The target is the sensory rhodopsin transducer from Eubacteriales.

Target sequence: MDYGNKVWIFPDAELPPEGVNTIAGHESVIITNVGRKDAHVKITLFYTDKEPFCDLEVKVNAQRVRCLRTNETMDFGKHTAVFGQQYSIMLESDVPIIAQYGRAEPRTVAFYTTPGYACE

Starting antibody Fv, numbered sequentially along each chain: VH: EVQLQQSGTVLARPGASVKMSCKASGYTFTDYRIHWVKQRPGQGLEWIGTINPRYDDESYNQKFKGKAKLTAVTSASTAYMEVSSLTNEDSAVYYCTRRPYYSYHGMDYWGQGTSVTVSS VL: DVLMTQTPLSLPVSLGDQASISCRSSQSLLPGDGYNRLEWYLQKPGQSPKLLIYKASNRASGVPDRFSGSGSGTDFTLKISRVEAEDLGVYYCFQYYDTPTFGGGTKLEIK

Folding the sequences together gives this model.
Amino acid sequence: MDYGNKVWIFPDAELPPEGVNTIAGHESVIITNVGRKDAHVKITLFYTDKEPFCDLEVKVNAQRVRCLRTNETMDFGKHTAVFGQQYSIMLESDVPIIAQYGRAEPRTVAFYTTPGYACE
Amino acid sequence: EVQLQQSGTVLARPGASVKMSCKASGYTFTDYRIHWVKQRPGQGLEWIGTINPRYDDESYNQKFKGKAKLTAVTSASTAYMEVSSLTNEDSAVYYCTRRPYYSYHGMDYWGQGTSVTVSS
Amino acid sequence: DVLMTQTPLSLPVSLGDQASISCRSSQSLLPGDGYNRLEWYLQKPGQSPKLLIYKASNRASGVPDRFSGSGSGTDFTLKISRVEAEDLGVYYCFQYYDTPTFGGGTKLEIK
Repeated sequence: MDYGNKVWIFPDAELPPEGVNTIAGHESVIITNVGRKDAHVKITLFYTDKEPFCDLEVKVNAQRVRCLRTNETMDFGKHTAVFGQQYSIMLESDVPIIAQYGRAEPRTVAFYTTPGYACE
Repeated sequence: EVQLQQSGTVLARPGASVKMSCKASGYTFTDYRIHWVKQRPGQGLEWIGTINPRYDDESYNQKFKGKAKLTAVTSASTAYMEVSSLTNEDSAVYYCTRRPYYSYHGMDYWGQGTSVTVSS
Repeated sequence: DVLMTQTPLSLPVSLGDQASISCRSSQSLLPGDGYNRLEWYLQKPGQSPKLLIYKASNRASGVPDRFSGSGSGTDFTLKISRVEAEDLGVYYCFQYYDTPTFGGGTKLEIK
């Protein structure tokens, strides 16, 4: 049995404001690599009003978990999320991974996570 | 009370390695990244790298890749830095400090520093 | 890498004077979330650095209101309205927009 998928899509991404709570508003993409080989993951961002951006790559070591913050330049380079901008995130990995999107939304004191849409 | 207690002074020979520790107390260790900073005598501050003990996530200043290795043991609330192939240029005080993962506040607590002297 | 240029290198003052320290980055520190990745630290003689300002203009807990930070993007300023003896030491700006780097430091000292 192969665990995970090579392609994941999170259709509904948007960076929330910082807010006033002790945990600031944020987004995260959490990637678990259950395999024995390092994962090399390409990230594509889709927007409502401009061409996709596809020049991001990250590594997730074998048998490890990594969390990417969409407003951290060390995770998303020059294409960090813009406050209030609707977009989607696609992950393309050279080995199967398991991925989850999370958002801490301080305007409603809500925190939620969702699995992505997994593809071959 | 938040504390970052660093290991004691090291006298080392060229070519050796040193592994120093940074023991955290008074807060949830996995809610903060640990950053390491070098300061040579009479010189300014130089960022070495960071580790997030919650996730498999470490980053280095390019100057220190292969020179410094960061690890953390969450059950002991302790971060470590190993500096290898020591030369006189590695003689410095090395600080650990924390940065919150879930807010935009800066490096609010620092260890007292570990002094390393490399001599023939 | 983002280069951080601090001026002046040394700032002699009399107690009670206003002090102003400049920090310039080689690229903007303001990403799309609207929060400048710029901080100010003070290192007093024989001590570890201490956080003064985060997000360019927010005072850290316990920092007196005589310290203020301003600026955005590439040009940032730290001001001390009335210098006290405990303010003496070396001030560093720090960016974490990209691979983190410190400025070269500004030594605040008595004339």

All structures and binding effects here are computed predictions, not laboratory measurements.

What happens with VL R37→F + K55→H + Y97→F? VL R37 hydrogen-bonds to the target's N71 backbone, K55 forms a salt bridge with target E18, and Y97 rests on target T73. Predicted affinity falls sharply. No reliable pose emerges, so the responsible mutation cannot be identified.

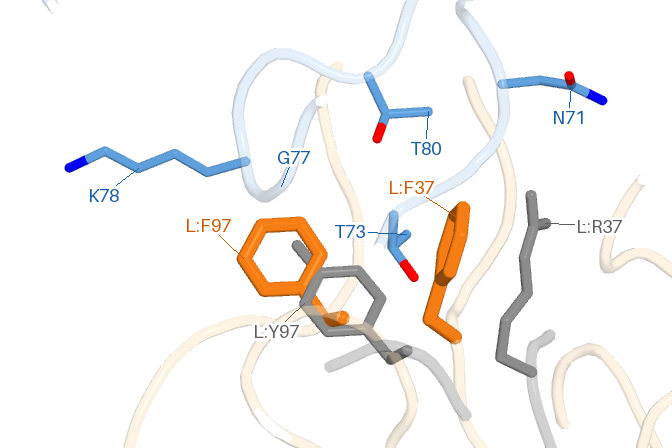
VL Y97→F and R37→F near target N71, T73 and K78, with old side chains gray, new ones orange and the target blue. In every panel, a dashed line is a polar contact in that particular model; the text counts only contacts that most of the models share.

How does VH Y104→W + VL K55→P fare? VH Y104 lies against target E18 and hydrogen-bonds to target N71, while VL K55 pairs with E18. This variant is expected to be a much weaker binder. Its placement is uncertain, though disturbing both partners of E18 may contribute.

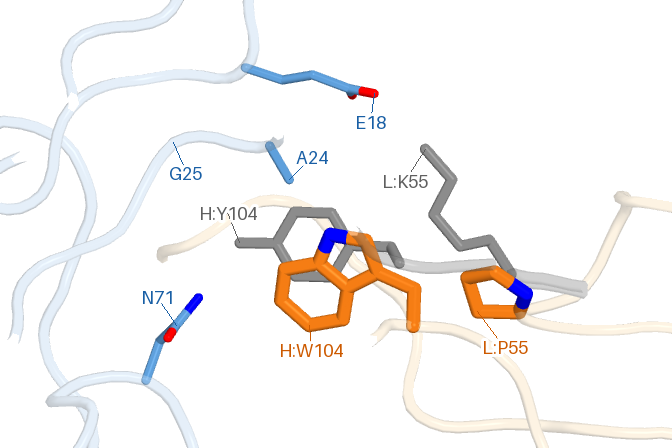
VH Y104→W and VL K55→P near target E18, A24 and N71.

What about VH D56→S + S59→F + VL D33→Y? VH D56 touches target N61, R64 and V65, VH S59 grazes target M74, and VL D33 hydrogen-bonds to target N71. The combination is predicted to be damaging. The antibody shifts: VH F59 meets target M74 and VL Y33 meets target V82, but VH S56 disengages. The added packing apparently cannot replace the lost hydrogen bonds.

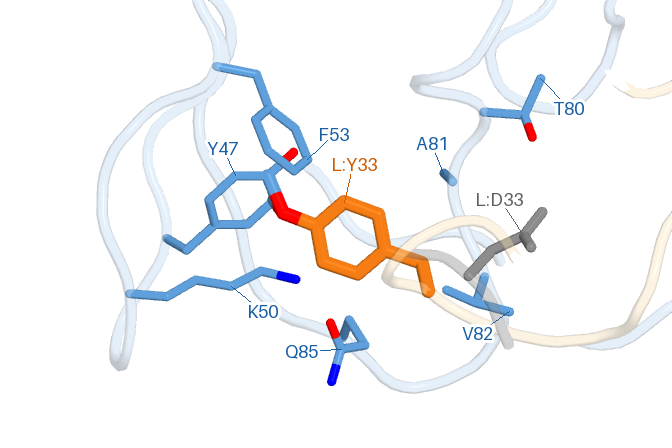
VL D33→Y near target T80, A81 and V82, with the old binder overlaid on the new pose.

Does VH D57→L + VL K55→H + P100→V change anything? VH D57 sits near the like-charged target D75, VL K55 pairs with target E18, and VL P100 contacts target M74. The mutations are predicted to be tolerated, with no clear gain, so the template stays. VH L57 lies against target K59 and R66, while VL H55 lets go and V100 loosens. Relieving repulsion may offset the missing salt bridge.

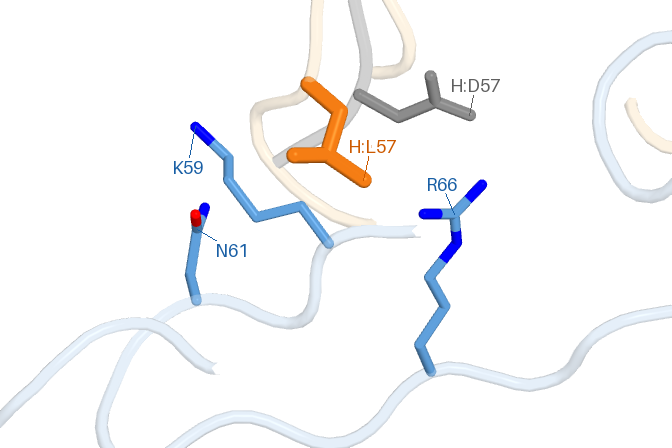
VH D57→L near target K59, N61 and R66, with the old binder overlaid.

And VH D57→T + VL Y97→L? These replace the same aspartate and the tyrosine whose backbone hydrogen-bonds to target T73. Predicted affinity is about unchanged, and the template is kept. VH T57 contacts target R66 and VL L97 contacts target K78, suggesting an even trade.

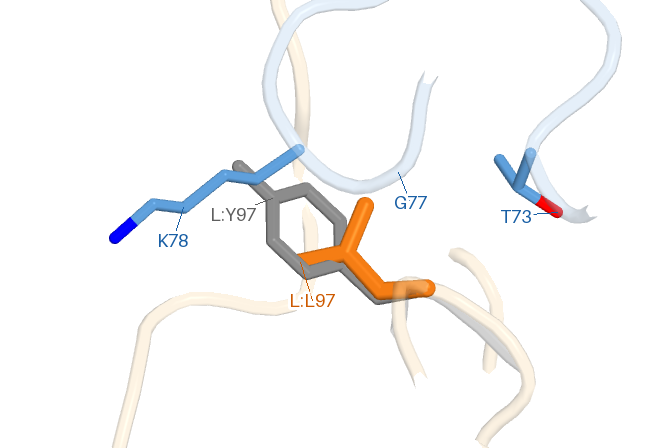
VL Y97→L near target T73, G77 and K78, with the old binder overlaid.

What follows from VH D57→N + Y101→P + VL G32→V? Besides the aspartate near target D75, this alters backbone hydrogen-bonding sites: VH Y101 with target R69, and VL G32 with target F83. The variant is predicted to bind far more weakly, without a dependable pose. Proline lacks an amide hydrogen and valine is less flexible than glycine, so either could disrupt those bonds.

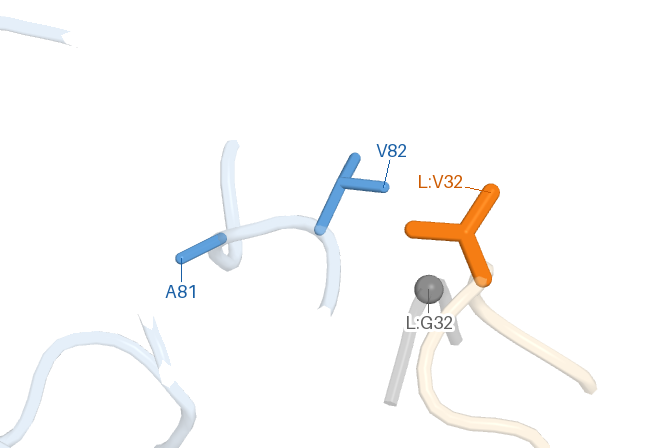
VL G32→V near target A81 and V82.

How about VH D31→N + Y101→F? VH D31 has no lasting target contact, and Y101 bonds through its backbone to target R69. Predicted affinity rises, and this becomes the template. VH N31 stays unengaged, while F101 keeps the bond and packs against target C67 and R69. A less polar ring may suit that patch, although neither mutation is tested alone.

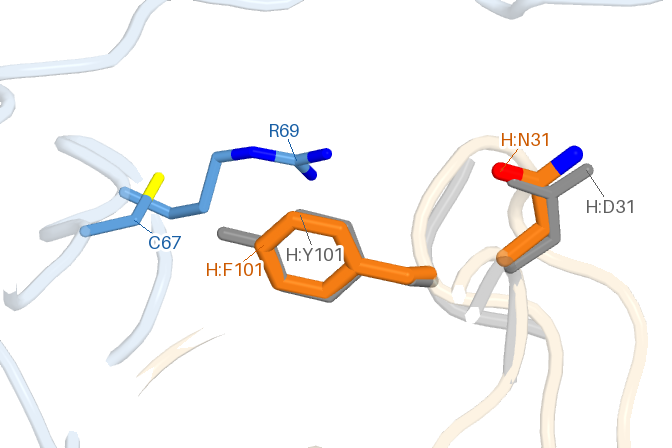
VH Y101→F and D31→N, with target C67 and R69.

What does VH F101→Y + VL G32→F + R37→K do? The template residues contact target C67 and R69, F83, and N71, respectively. The set is predicted to be severely damaging. VH Y101 still holds target R69, but VL F32 moves to target K78, H79, T80 and V82, and VL K37 rests on target T73. VL D33 also loses its bond to target N71, so a rearranged light-chain loop is a plausible cause.

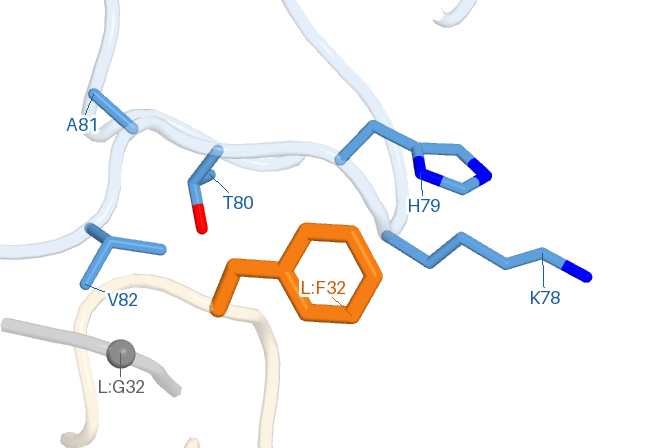
VL G32→F near target K78, H79, T80 and V82.

Where does VH D56→Q + S103→A + VL R37→A lead? VH D56 grips target N61, R64 and V65, VH S103 brushes target T22 and A24, and VL R37 bonds to target N71. Predicted affinity falls steeply. VH Q56 and VL A37 make no lasting contact, and VH A103 only skims target E18. New salt bridges elsewhere seem insufficient to replace the lost anchors.

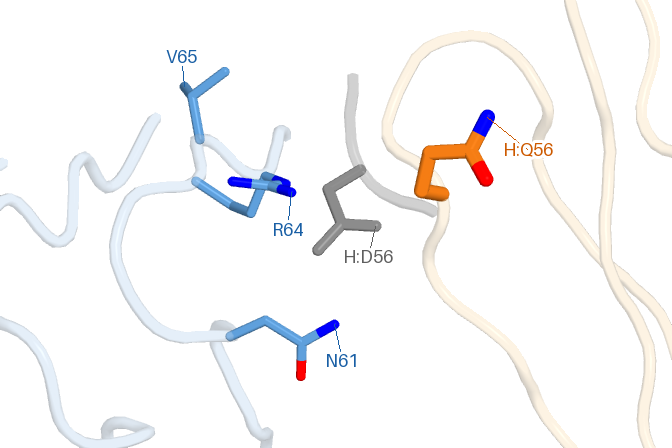
VH D56→Q near target N61, R64 and V65.

What comes of VH Y55→W + D57→I + VL G32→F? VH Y55 covers target I30 and V65 through C67, VH D57 neighbors target D75, and VL G32 bonds to target F83. A weaker binder is expected. The pose moves, VL F32 settles against target F53, K78 and H79, and VH W55 and I57 make only glancing contact. VH D56 detaches too, suggesting that the larger rings displace the antibody.

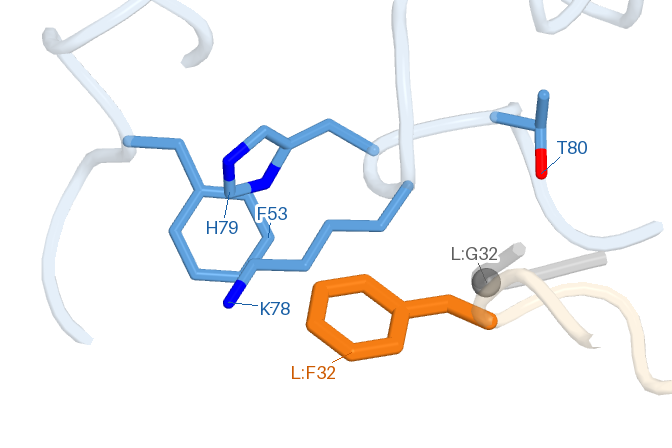
VL G32→F near target F53, K78 and H79, with the old binder overlaid.

What is the effect of VH R54→H + D56→E + Y102→W? VH R54 grazes target V65, D56 bonds to target N61 and V65, and Y102 contacts target I23, A24 and H26. The variant is predicted to bind more weakly. VH H54 disengages, while W102 keeps its contacts and adds target R69. VH E56 gains a salt bridge with target R64 but loses the bonds to N61 and V65, perhaps because it is too long.

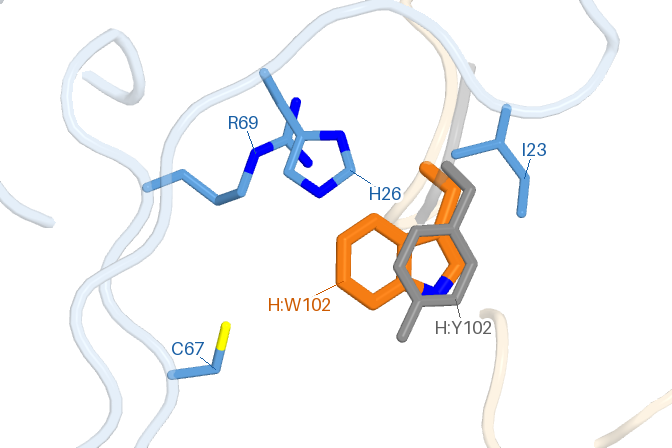
VH Y102→W near target I23, H26 and R69.

How does the interface respond to VH Y102→F + VL R37→E + Y97→I? The originals make hydrogen bonds with target A24, N71 and T73, respectively. Predicted affinity falls a long way. VH F102 retains only target H26, and VL E37 and I97 merely skim the surface. Losing these bonds together, with a charge reversal at VL 37, probably loosens the fit.

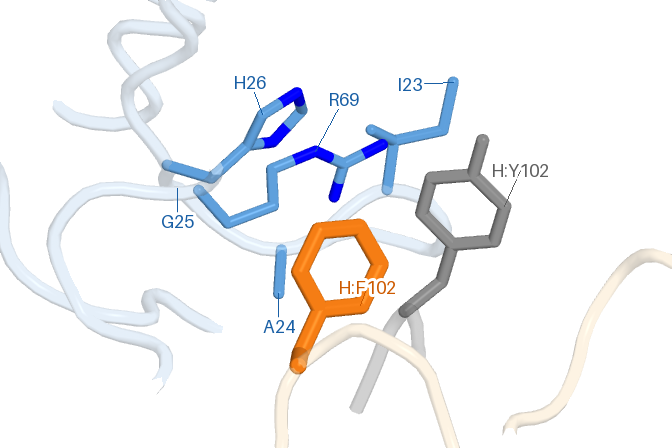
VH Y102→F near target I23, A24 and H26, with the old binder overlaid.

What if the mutations are VL P31→Y + K55→I? VL P31 lightly touches target T80, and K55 pairs with target E18. A far weaker binder is expected. With no trustworthy pose, contacts cannot explain why.

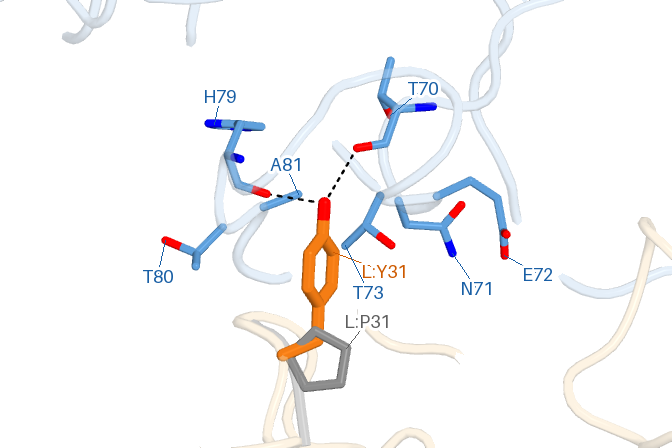
VL P31→Y near target N71, T73 and T80.

And VH S103→A + VL Y35→L + D98→R? VH S103 brushes target T22 and A24, VL Y35 packs against target E18 and bonds to its backbone, and VL D98 skims target T73 and M74. These changes are predicted to be damaging. VL R98 reaches target K78, but VH A103 and VL L35 lose touch. The pose shifts and VH D56 releases its partners, which may account for the decline.

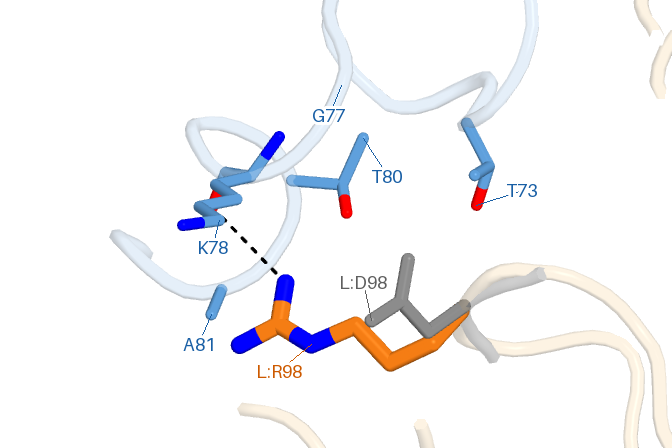
VL D98→R near target T73, G77 and K78, with the old binder overlaid.

What results from VH D57→F + S103→W + VL Y97→H? The old residues lie near target D75, beside T22 and A24, and on T73, respectively. Predicted affinity falls. VH F57 meets target R66 and VL H97 meets target K78, but VH W103 finds no steady partner. VH D56 again detaches, so the added bulk may unseat the antibody.

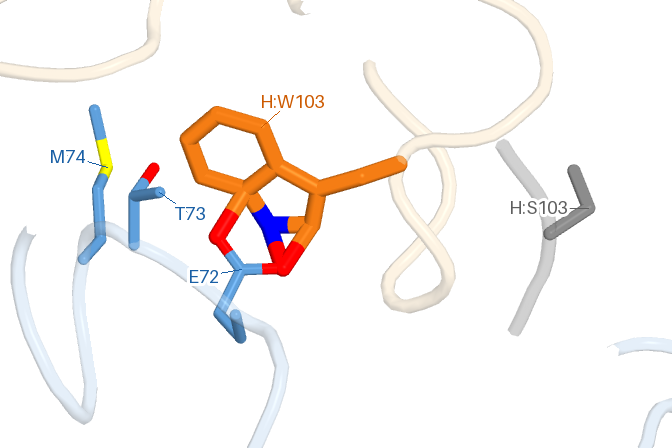
VH S103→W with target E72, T73 and M74, and the old binder overlaid.

What about VH E58→D + S103→G + VL P31→A? VH E58 has no stable contact, VH S103 grazes target T22 and A24, and VL P31 grazes target T80. The combination is predicted to be advantageous and becomes the template. The new residues contribute little direct contact, but VH D57 now pairs with target R66, VL G32 bonds to target T80, and VL Y35 bonds to the target's E18 side chain, although VL D33 leaves target N71. Smaller residues may let the loops settle.

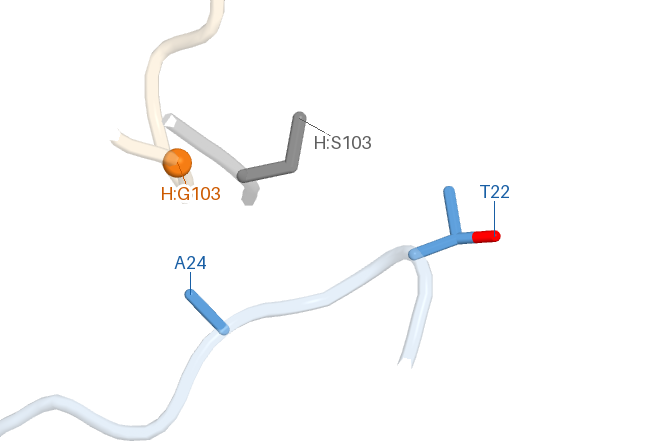
VH S103→G near target T22 and A24.

How does VH Y102→E + Y104→R + VL D98→E compare? VH Y102 contacts target I23, A24, H26 and R69, VH Y104 contacts target E18, A24 and N71, and VL D98 brushes target M74. The variant is predicted to bind much more weakly. VH E102 approaches the like-charged target E18, VH R104 keeps only E18, and VL E98 disengages. Lost ring packing and added repulsion are likely reasons.

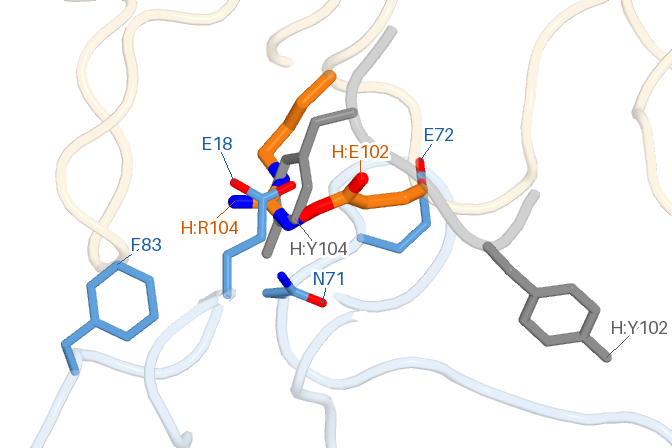
VH Y102→E and Y104→R near target E18 and N71, with the old binder overlaid.

The best design carries VH D31→N + E58→D + Y101→F + S103→G + VL P31→A. It is expected to be a much stronger binder than the start, with moderate confidence in its modelled interface.

Final sequence: VH: EVQLQQSGTVLARPGASVKMSCKASGYTFTNYRIHWVKQRPGQGLEWIGTINPRYDDDSYNQKFKGKAKLTAVTSASTAYMEVSSLTNEDSAVYYCTRRPFYGYHGMDYWGQGTSVTVSS VL: DVLMTQTPLSLPVSLGDQASISCRSSQSLLAGDGYNRLEWYLQKPGQSPKLLIYKASNRASGVPDRFSGSGSGTDFTLKISRVEAEDLGVYYCFQYYDTPTFGGGTKLEIK

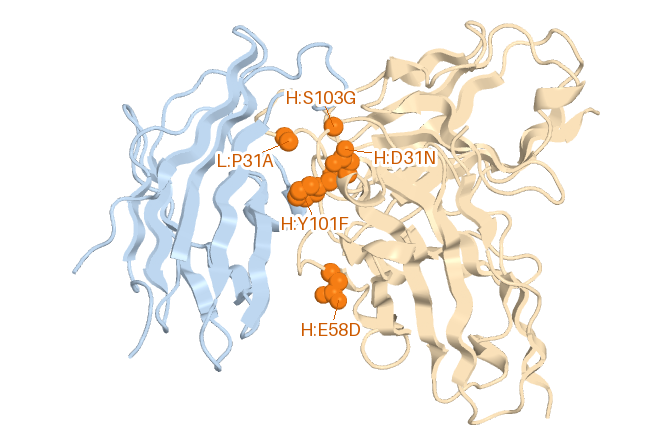
The final complex, with the target pale blue, the binder pale orange and changed side chains as orange spheres.

The predictions favor aromatic packing supported by backbone hydrogen bonds, though every inference comes from combined mutations. On VH, they favor Y55 over target I30 and V65 through C67, a short acidic D56 at N61, R64 and V65, F101 against C67 and R69, Y102 at I23, A24 and H26, and Y104 at E18 and N71. On VL, they favor G32 beside target T80 and F83, Y35 at E18, R37 at N71, and Y97 along T73 through K78.

Small residues appear to suit VH 103 and VL 31, while VH 57 and VL 55, 97 and 100 allow some change in the right company. The predictions argue against replacing VL R37, enlarging VL G32, swapping the VH 102 and 104 rings for charges, or gaining new contacts at the cost of the backbone bond between VH D56 and target V65.